The target is a DUF4143 domain-containing protein from Methanomicrobia.

Target sequence: MDTGLRNVVSFKFSEDIGRAIENLVFIELKRRSSQTEIYYWKNRGEVDFVIKNGMKVEELIQVCYSINEETEKREVRALVAALDEFGLVEGLIITDDIEREEEIGGRRIVFMPLWKWLLEAP

Starting binder: QEEEEEEEAEEEAAKEIAIIEKKTEILLDKNMKSARKEYKKKKKQGMSAKELKSFMSKFMSMLISIALTGLEQIEEILRRLRERAKQ

The two are predicted to dock like this:
Amino acid sequence: MDTGLRNVVSFKFSEDIGRAIENLVFIELKRRSSQTEIYYWKNRGEVDFVIKNGMKVEELIQVCYSINEETEKREVRALVAALDEFGLVEGLIITDDIEREEEIGGRRIVFMPLWKWLLEAP
Amino acid sequence: QEEEEEEEAEEEAAKEIAIIEKKTEILLDKNMKSARKEYKKKKKQGMSAKELKSFMSKFMSMLISIALTGLEQIEEILRRLRERAKQ
């Protein structure tokens, strides 16, 4: 079965600040847990990071540093689709400066600034 | 024969890229540890979220610069590999 998971090692970089931010997030994820596997999900949308521990998907993370109304809709829709597929109830969107939470269909979408996510370890 | 030489060149580039990636990870980790130490200190001093963001903007700029430098070094290796392939 194709779950849309892709190995992060084959992850393609963009050519701007977004590439650098995704690299920072990837390195921090590896630092937080040496035993987790990190994947990219592409199916009906794209989710930047899928965190898998053993056989269990534990966390879904979008990186959307420059957020506007249209990109927010797309990123949230893709994240909700992935949450449904993996049976999760909470997802994270890392942003430049937006901090808030939304509930969509019983699912919690957390928006967190990059600086806060990097410096306030869970 | 020619495919083996191209494959060796690609393998050498991959090794160089891996070294750059590891060096970048080490620099980011070192600077991130320093940033966390300062963040915890400032937070205990009672700084607001706005003050903390302002304080941390310098660290964020430095971390992003380190990541960009690593990517630029990798792109240079790929550029040289592409030029070799044109011969």
């Amino acid at each position: 079965m194709d779950t849309g998971l892709r190995n992060v090692v084959s992850f393609k970089f963009s050519e701007d600040i977004g590439r650098a931010i995704e690299n920072l997030v990837f390195i921090e994820l590896k630092r937080r847990s040496s035993q987790t596997e990190i994947y990219y999900w592409k199916n009906r949308g794209e989710v930047d990071f899928v965190i898998k521990n053993g056989m269990k998907v534990e966390e879904l993370i979008q990186v959307c540093y420059s957020i506007n109304e249209e990109t927010e809709k797309r990123e949230v829709r893709a994240l909700v689709a992935a949450l449904d597929e993996f049976g999760l109830v909470e997802g994270l969107i890392i942003t430049d400066d937006i901090e808030r939470e939304e509930e969509i269909g019983g699912r919690r979408i957390v928006f967190m600034p990059l600086w806060k996510w990097l410096l306030e370890a869970p | 024969q020619e495919e083996e030489e191209e494959e060796e060149a690609e393998e050498e580039a991959a090794k160089e890229i891996a070294i750059i990636e590891k060096k970048t990870e080490i620099l980011l980790d070192k600077n991130m540890k320093s940033a966390r130490k300062e963040y915890k200190k400032k937070k205990k001093q009672g700084m607001s979220a706005k003050e903390l963001k302002s304080f941390m903007s310098k660290f964020m700029s430095m971390l992003i610069s380190i990541a960009l430098t690593g990517l630029e070094q990798i792109e240079e290796i790929l550029r040289r590999l592409r030029e070799r392939a044109k011969q």

All structures and binding effects here are computed, not measured.

Problem: Binder Met56, in helix 2, rests against target Leu119. Is binding preserved when round 1 changes Met56 to Ala?

Solution: Yes, predicted binding is essentially preserved. Ala56 meets target Trp115 instead, so the long side chain seems dispensable. The starting binder stays.

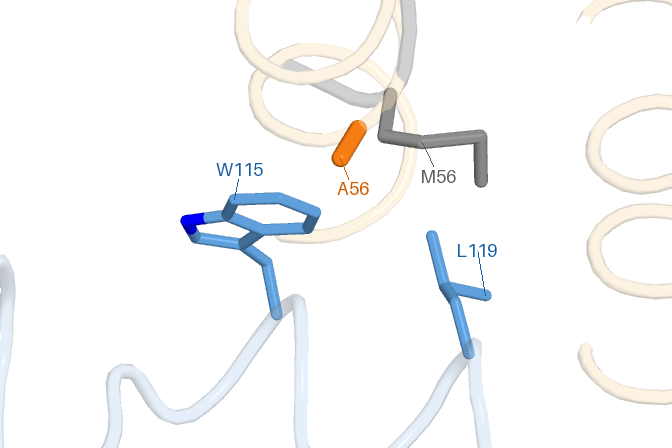
Met56 to Ala near target Trp115 and Leu119, with the old side chain gray, the new one orange and target residues blue. Dashes in these pictures mark polar contacts in a single prediction; some don't hold up in repeat predictions, and the text doesn't count them.

Problem: Binder Ala49, in helix 2, grazes target Trp115. Does Ala49 to Val outperform the starting binder?

Solution: No, they are predicted to bind alike. Val49 finds no lasting partner, so its extra bulk probably goes unused. It is not kept.

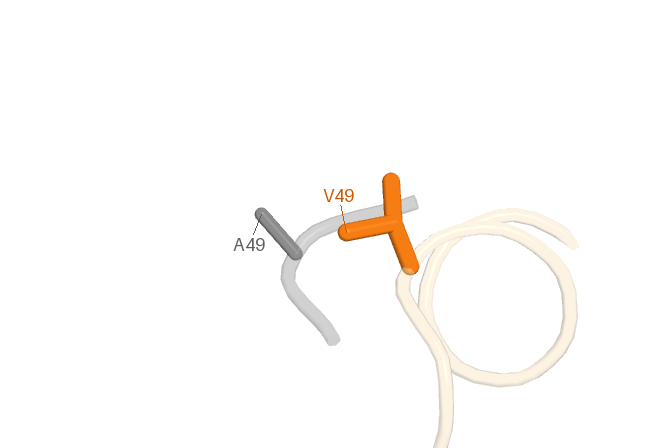
Ala49 to Val, with the old binder laid onto the new pose and no target residue close enough to draw.

Problem: Binder Asp29, in helix 1, brushes target Arg31. In helix 2, Leu71 lies against target Arg19, and Ile77 has no regular partner. Do Asp29 to Leu, Leu71 to Ser and Ile77 to Val together damage the interface?

Solution: No, they likely benefit binding, and this becomes the best design so far. The pose shifts. Leu29 packs against target Ile27 and Arg31, Ser71 hydrogen-bonds to the backbone of target Ser14, and Val77 stays unengaged. Binder Phe55 and Phe59 gain target Leu119 and Leu118 respectively, while binder Lys53 loses its salt bridge to target Asp97. Added nonpolar packing and the hydrogen bond may both help, but no substitution can be credited alone.

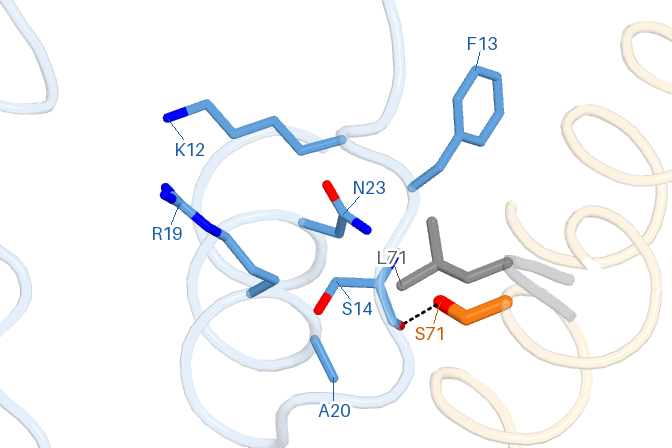
Leu71 to Ser near target Phe13, Ser14 and Arg19.

Problem: Binder Met32, in helix 1, lightly contacts target Ile27, Glu28 and Leu118. Suppose Met32 to Arg were introduced. What would happen to binding?

Solution: Probably little change at all. Arg32 forms a salt bridge with target Glu28 and hydrogen-bonds to the backbone of target Leu118 and Ala121, though it nears the like-charged target Arg31. Binder Arg36 gives up its own bonds to Glu28 and Leu118, so one arginine seems merely to replace the other. Met32 stays.

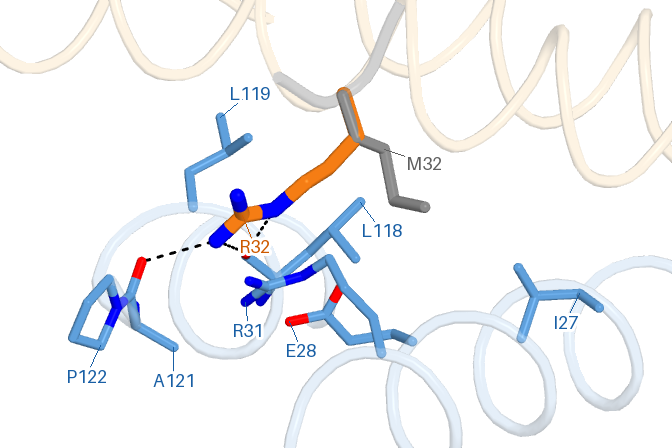
Met32 to Arg near target Glu28, Arg31, Leu118 and Ala121.

Problem: Binder Phe59, in helix 2, covers target Leu118 and Leu119. I only have budget for variants that improve binding. Does Phe59 to Trp qualify?

Solution: It doesn't; predicted binding is flat. Trp59 holds neither leucine steadily, which suggests these contacts are not essential. Phe59 remains.

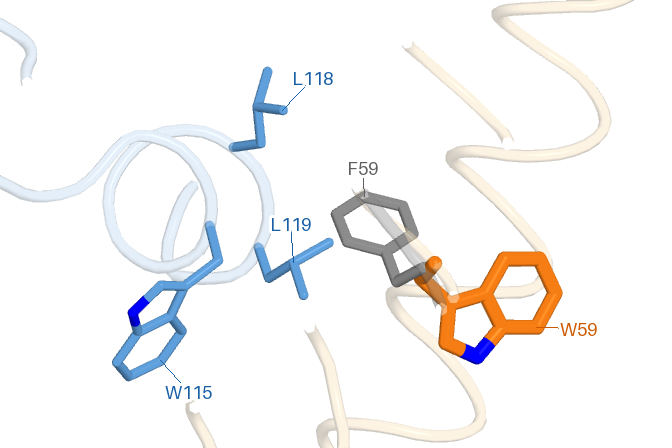
Phe59 to Trp near target Trp115, Leu118 and Leu119.

Problem: In helix 1, binder Glu25 touches target Ile27 and forms a salt bridge with target Lys30, while Ala35 skims target Leu119. Binder Leu63, in helix 2, meets target Leu24. Real talk, are Glu25 to Gln, Ala35 to Ile and Leu63 to Val together bad news for binding?

Solution: Yes, predicted binding suffers badly, and all are dropped. Neutral Gln25 keeps Ile27 but loses the salt bridge. Ile35 and Val63 keep the same partners, while binder Arg36 loses its packing against target Leu119. The missing charge, crowding from Ile35 or the shorter reach of Val63 could each contribute.

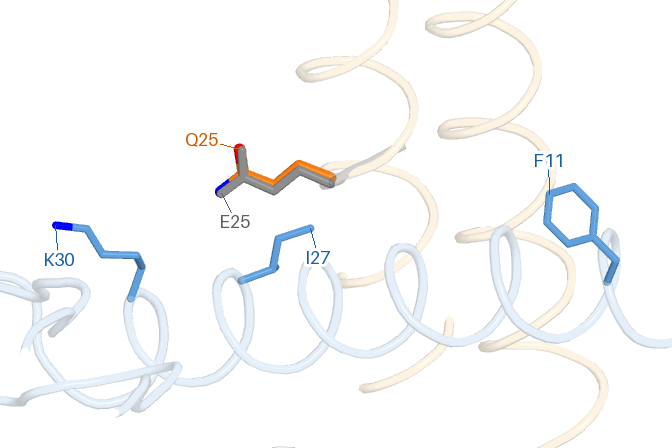
Glu25 to Gln near target Ile27 and Lys30.

Problem: Binder Glu21, in helix 1, leans on target Phe11 and Phe13. Is binding preserved with Glu21 to Thr?

Solution: Yes, the prediction hardly moves. Thr21 touches both rings, so this loop apparently needs no charge here. Glu21 stays.

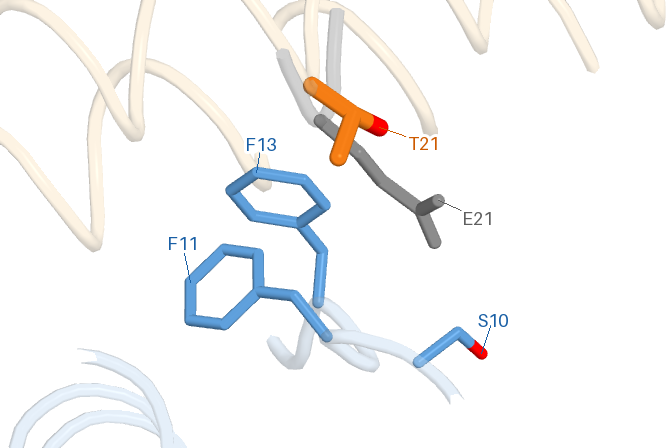
Glu21 to Thr near target Phe11 and Phe13.

Problem: In helix 1, binder Arg36 forms a salt bridge with target Glu28 near target Arg31, hydrogen-bonds to the target's Leu118 backbone and touches its Leu119. Binder Tyr39 packs against target Trp115, Leu119 and Glu120, hydrogen-bonding to the last. Ser71 holds the target's Ser14 backbone. Does combining Arg36 to Met, Tyr39 to Trp and Ser71 to Glu outperform the best design so far?

Solution: No, it is predicted to underperform by far, and is discarded. The model cannot place it reliably, so its contacts are unknown. Polar anchors change at both ends of the interface, and any of those changes could be responsible.

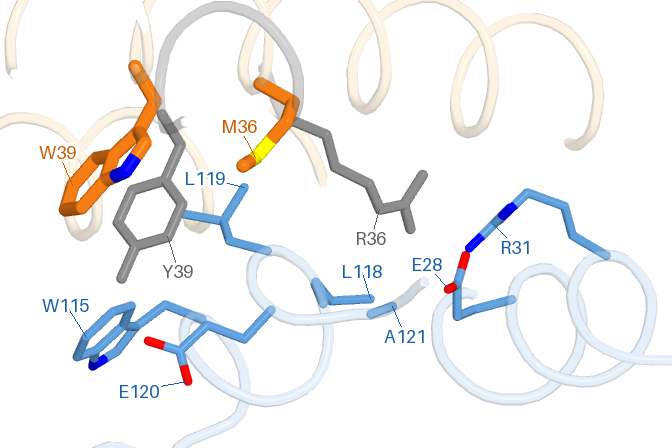
Arg36 to Met and Tyr39 to Trp, laid onto the earlier design's pose, near target Glu28, Trp115, Leu119 and Glu120.

Problem: Binder Glu25 and Arg36 pair with target Lys30 and Glu28 respectively, and binder Phe59 covers target Leu118 and Leu119. Can you tell me whether Glu25 to Asp, Arg36 to Tyr and Phe59 to Gly together damage the interface?

Solution: Yes, binding likely suffers severely, and none is kept. No trustworthy pose emerges. Tyrosine lacks arginine's charge, aspartate has less reach than glutamate, and glycine can destabilize a helix, so the cause is uncertain.

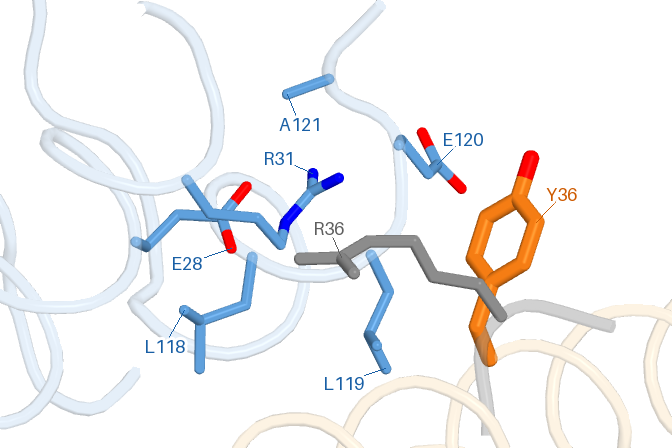
Arg36 to Tyr near target Glu28, Arg31 and Leu118.

Problem: Binder Glu75, in helix 2, only just reaches target Glu15. Suppose Glu75 to Pro were introduced. How would binding respond?

Solution: It would probably stay about the same. Pro75 makes the same faint contact. Proline often disrupts helices, but may be tolerated at this edge of the interface. It is not adopted.

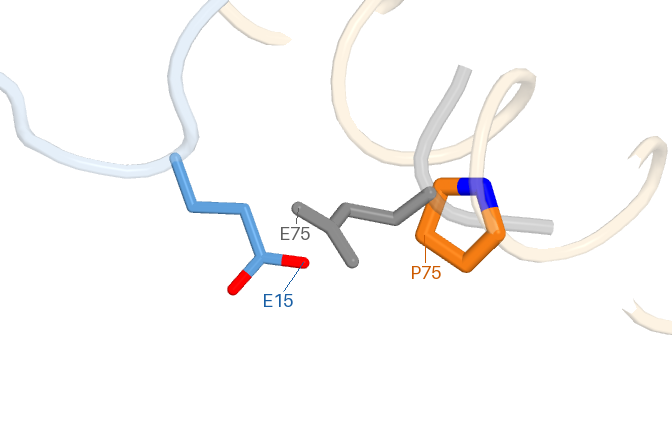
Glu75 to Pro near target Glu15, with the old binder laid onto the new pose.

Problem: Binder Glu21 sits against target Phe11 and Phe13. If I can only pay for improvements, does Glu21 to Gln qualify?

Solution: It doesn't; computed binding is level. Gln21 keeps no consistent contact, suggesting that this position contributes little. Glu21 stays.

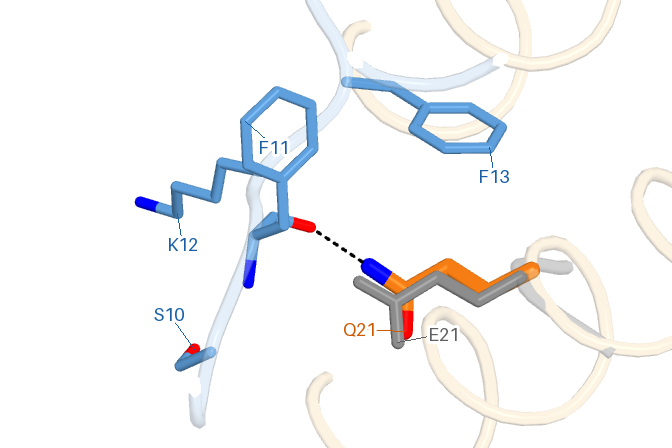
Glu21 to Gln near target Phe11 and Phe13.

Problem: Binder Lys43, in helix 1, forms a salt bridge with target Glu120. In helix 2, Leu68 touches target Glu15, and Ser71 bonds to the target's Ser14 backbone. Honestly, are Lys43 to Arg, Leu68 to Met and Ser71 to Thr together bad news?

Solution: No, the prediction is neutral news. Arg43 loses the salt bridge, and Met68 only brushes target Glu15 and Ala20. Thr71 preserves the hydrogen bond, presumably because it too offers a hydroxyl on a short side chain. None is carried forward.

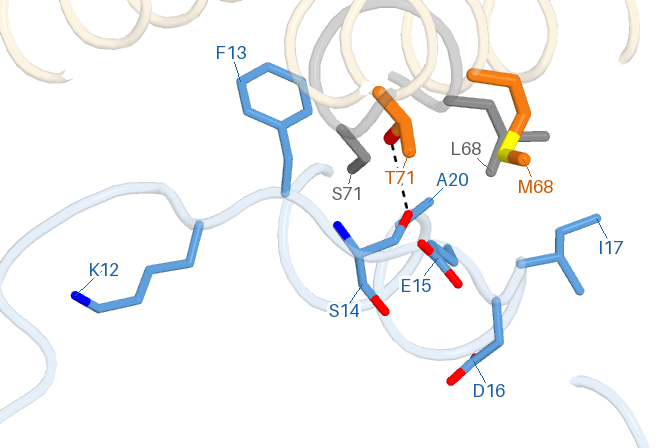
Ser71 to Thr and Leu68 to Met near target Ser14, Glu15 and Ala20.

Problem: In helix 1, binder Leu29 packs against target Ile27 and Arg31, Met32 grazes target Ile27, Glu28 and Leu118, and Ala35 skims target Leu119. Is binding preserved with Leu29 to Ala, Met32 to Arg and Ala35 to Val?

Solution: No, predicted binding is reduced, and the set is dropped. Ala29 loses both partners, Arg32 again takes target Glu28 from binder Arg36, and Val35 presses on Leu119. Since Arg32 alone was neutral, the lost leucine is a plausible cause, though extra bulk at binder position 35 also featured in the round 6 decline.

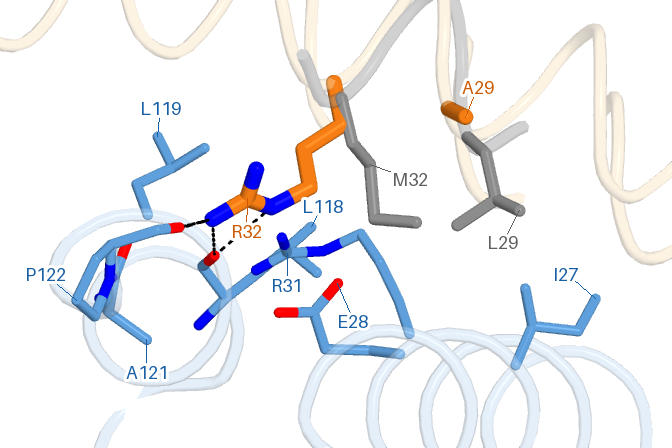
Met32 to Arg and Leu29 to Ala near target Ile27, Glu28 and Arg31.

Problem: Binder Arg36 engages target Glu28, Leu118 and Leu119. In helix 2, binder Leu52 rests on target Trp115, and Phe55 on target Leu119. Does combining Arg36 to Leu, Leu52 to Tyr and Phe55 to Met outperform the best design so far?

Solution: No, it is predicted to fall far short, and is set aside. Its placement is too uncertain to read contacts. Every such variant so far lacks Arg36, which implicates that arginine, although other substitutions always accompany its loss.

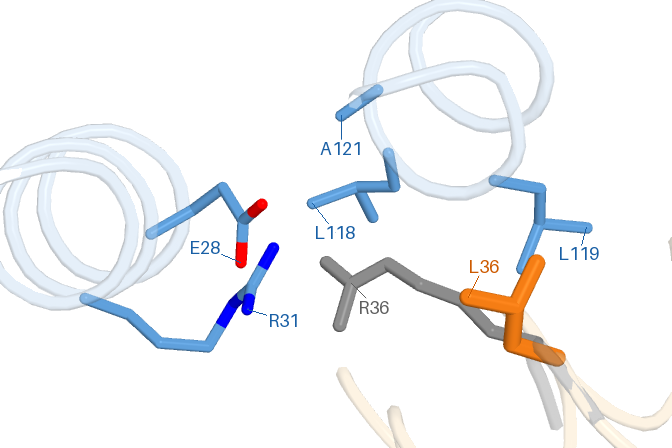
Arg36 to Leu near target Glu28, Leu118 and Leu119.

Problem: Binder Ile17, in helix 1, and Leu78, in helix 2, have no stable target contact, while Glu21 touches target Phe11 and Phe13. Would Ile17 to Gly, Glu21 to Met and Leu78 to Asn together damage the interface?

Solution: No, binding likely holds. Met21 keeps both rings, and Gly17 and Asn78 remain unengaged, so this region seems permissive. The best design so far is unchanged.

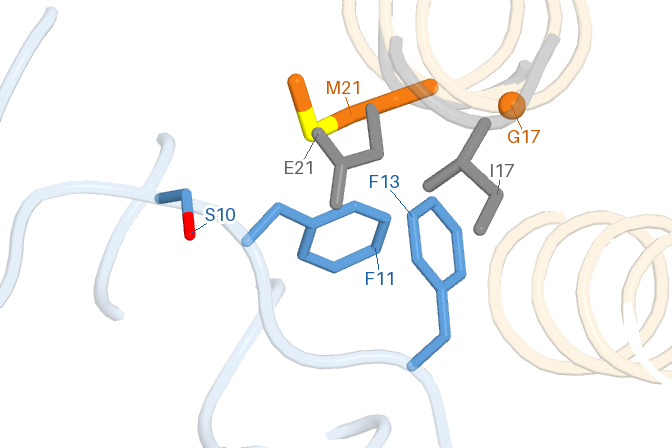
Glu21 to Met and Ile17 to Gly near target Phe11 and Phe13.

Problem: Binder Leu28, in helix 1, packs against target Leu24. Suppose Leu28 to Val were introduced. What would happen to binding?

Solution: It would likely improve, and the substitution is kept. Val28 touches both Leu24 and Ile27 of the target. Binder Met32 now packs against target Glu28, and binder Ala67 reaches target Leu24. The smaller side chain may let both binder helices settle closer.

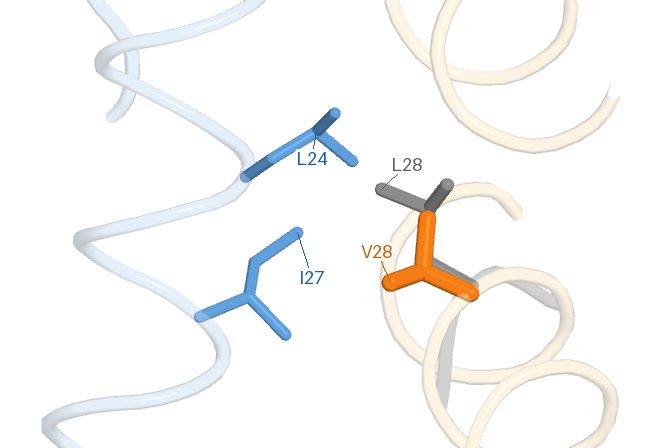
Leu28 to Val near target Leu24 and Ile27.

The best design overall carries Leu28 to Val, Asp29 to Leu, Leu71 to Ser and Ile77 to Val. It is predicted to bind far better than the starting binder, with a confidently modelled interface.

Final binder: QEEEEEEEAEEEAAKEIAIIEKKTEILVLKNMKSARKEYKKKKKQGMSAKELKSFMSKFMSMLISIALTGSEQIEEVLRRLRERAKQ

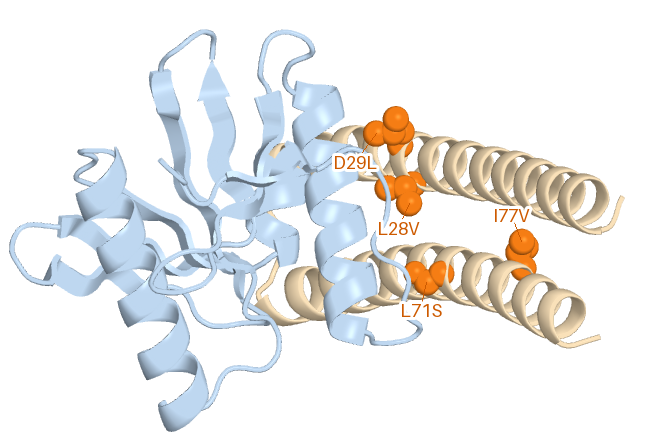
The final complex, with the target pale blue, the binder pale orange and side chains that differ from the start as orange spheres.

The predictions favor nonpolar cover for the target's helices. Target Leu24 and Ile27 suit a compact valine at binder position 28, the only gain traced to a single substitution, flanked by Leu29 and Leu63. Target Trp115, Leu118 and Leu119 are covered by binder Tyr39, Leu52, Phe55, Met56, Phe59 and Met60, though positions 56 and 59 tolerate some change.

Around that core, the predictions favor arginine at binder position 36 for target Glu28, glutamate at 25 for target Lys30, and serine or threonine at 71 for the target's Ser14 backbone. Binder positions 21, 43, 49 and 75 seem forgiving. On the evidence of combined substitutions only, they argue against replacing binder Arg36 or Glu25, shrinking Leu29 or Leu63, and enlarging Ala35.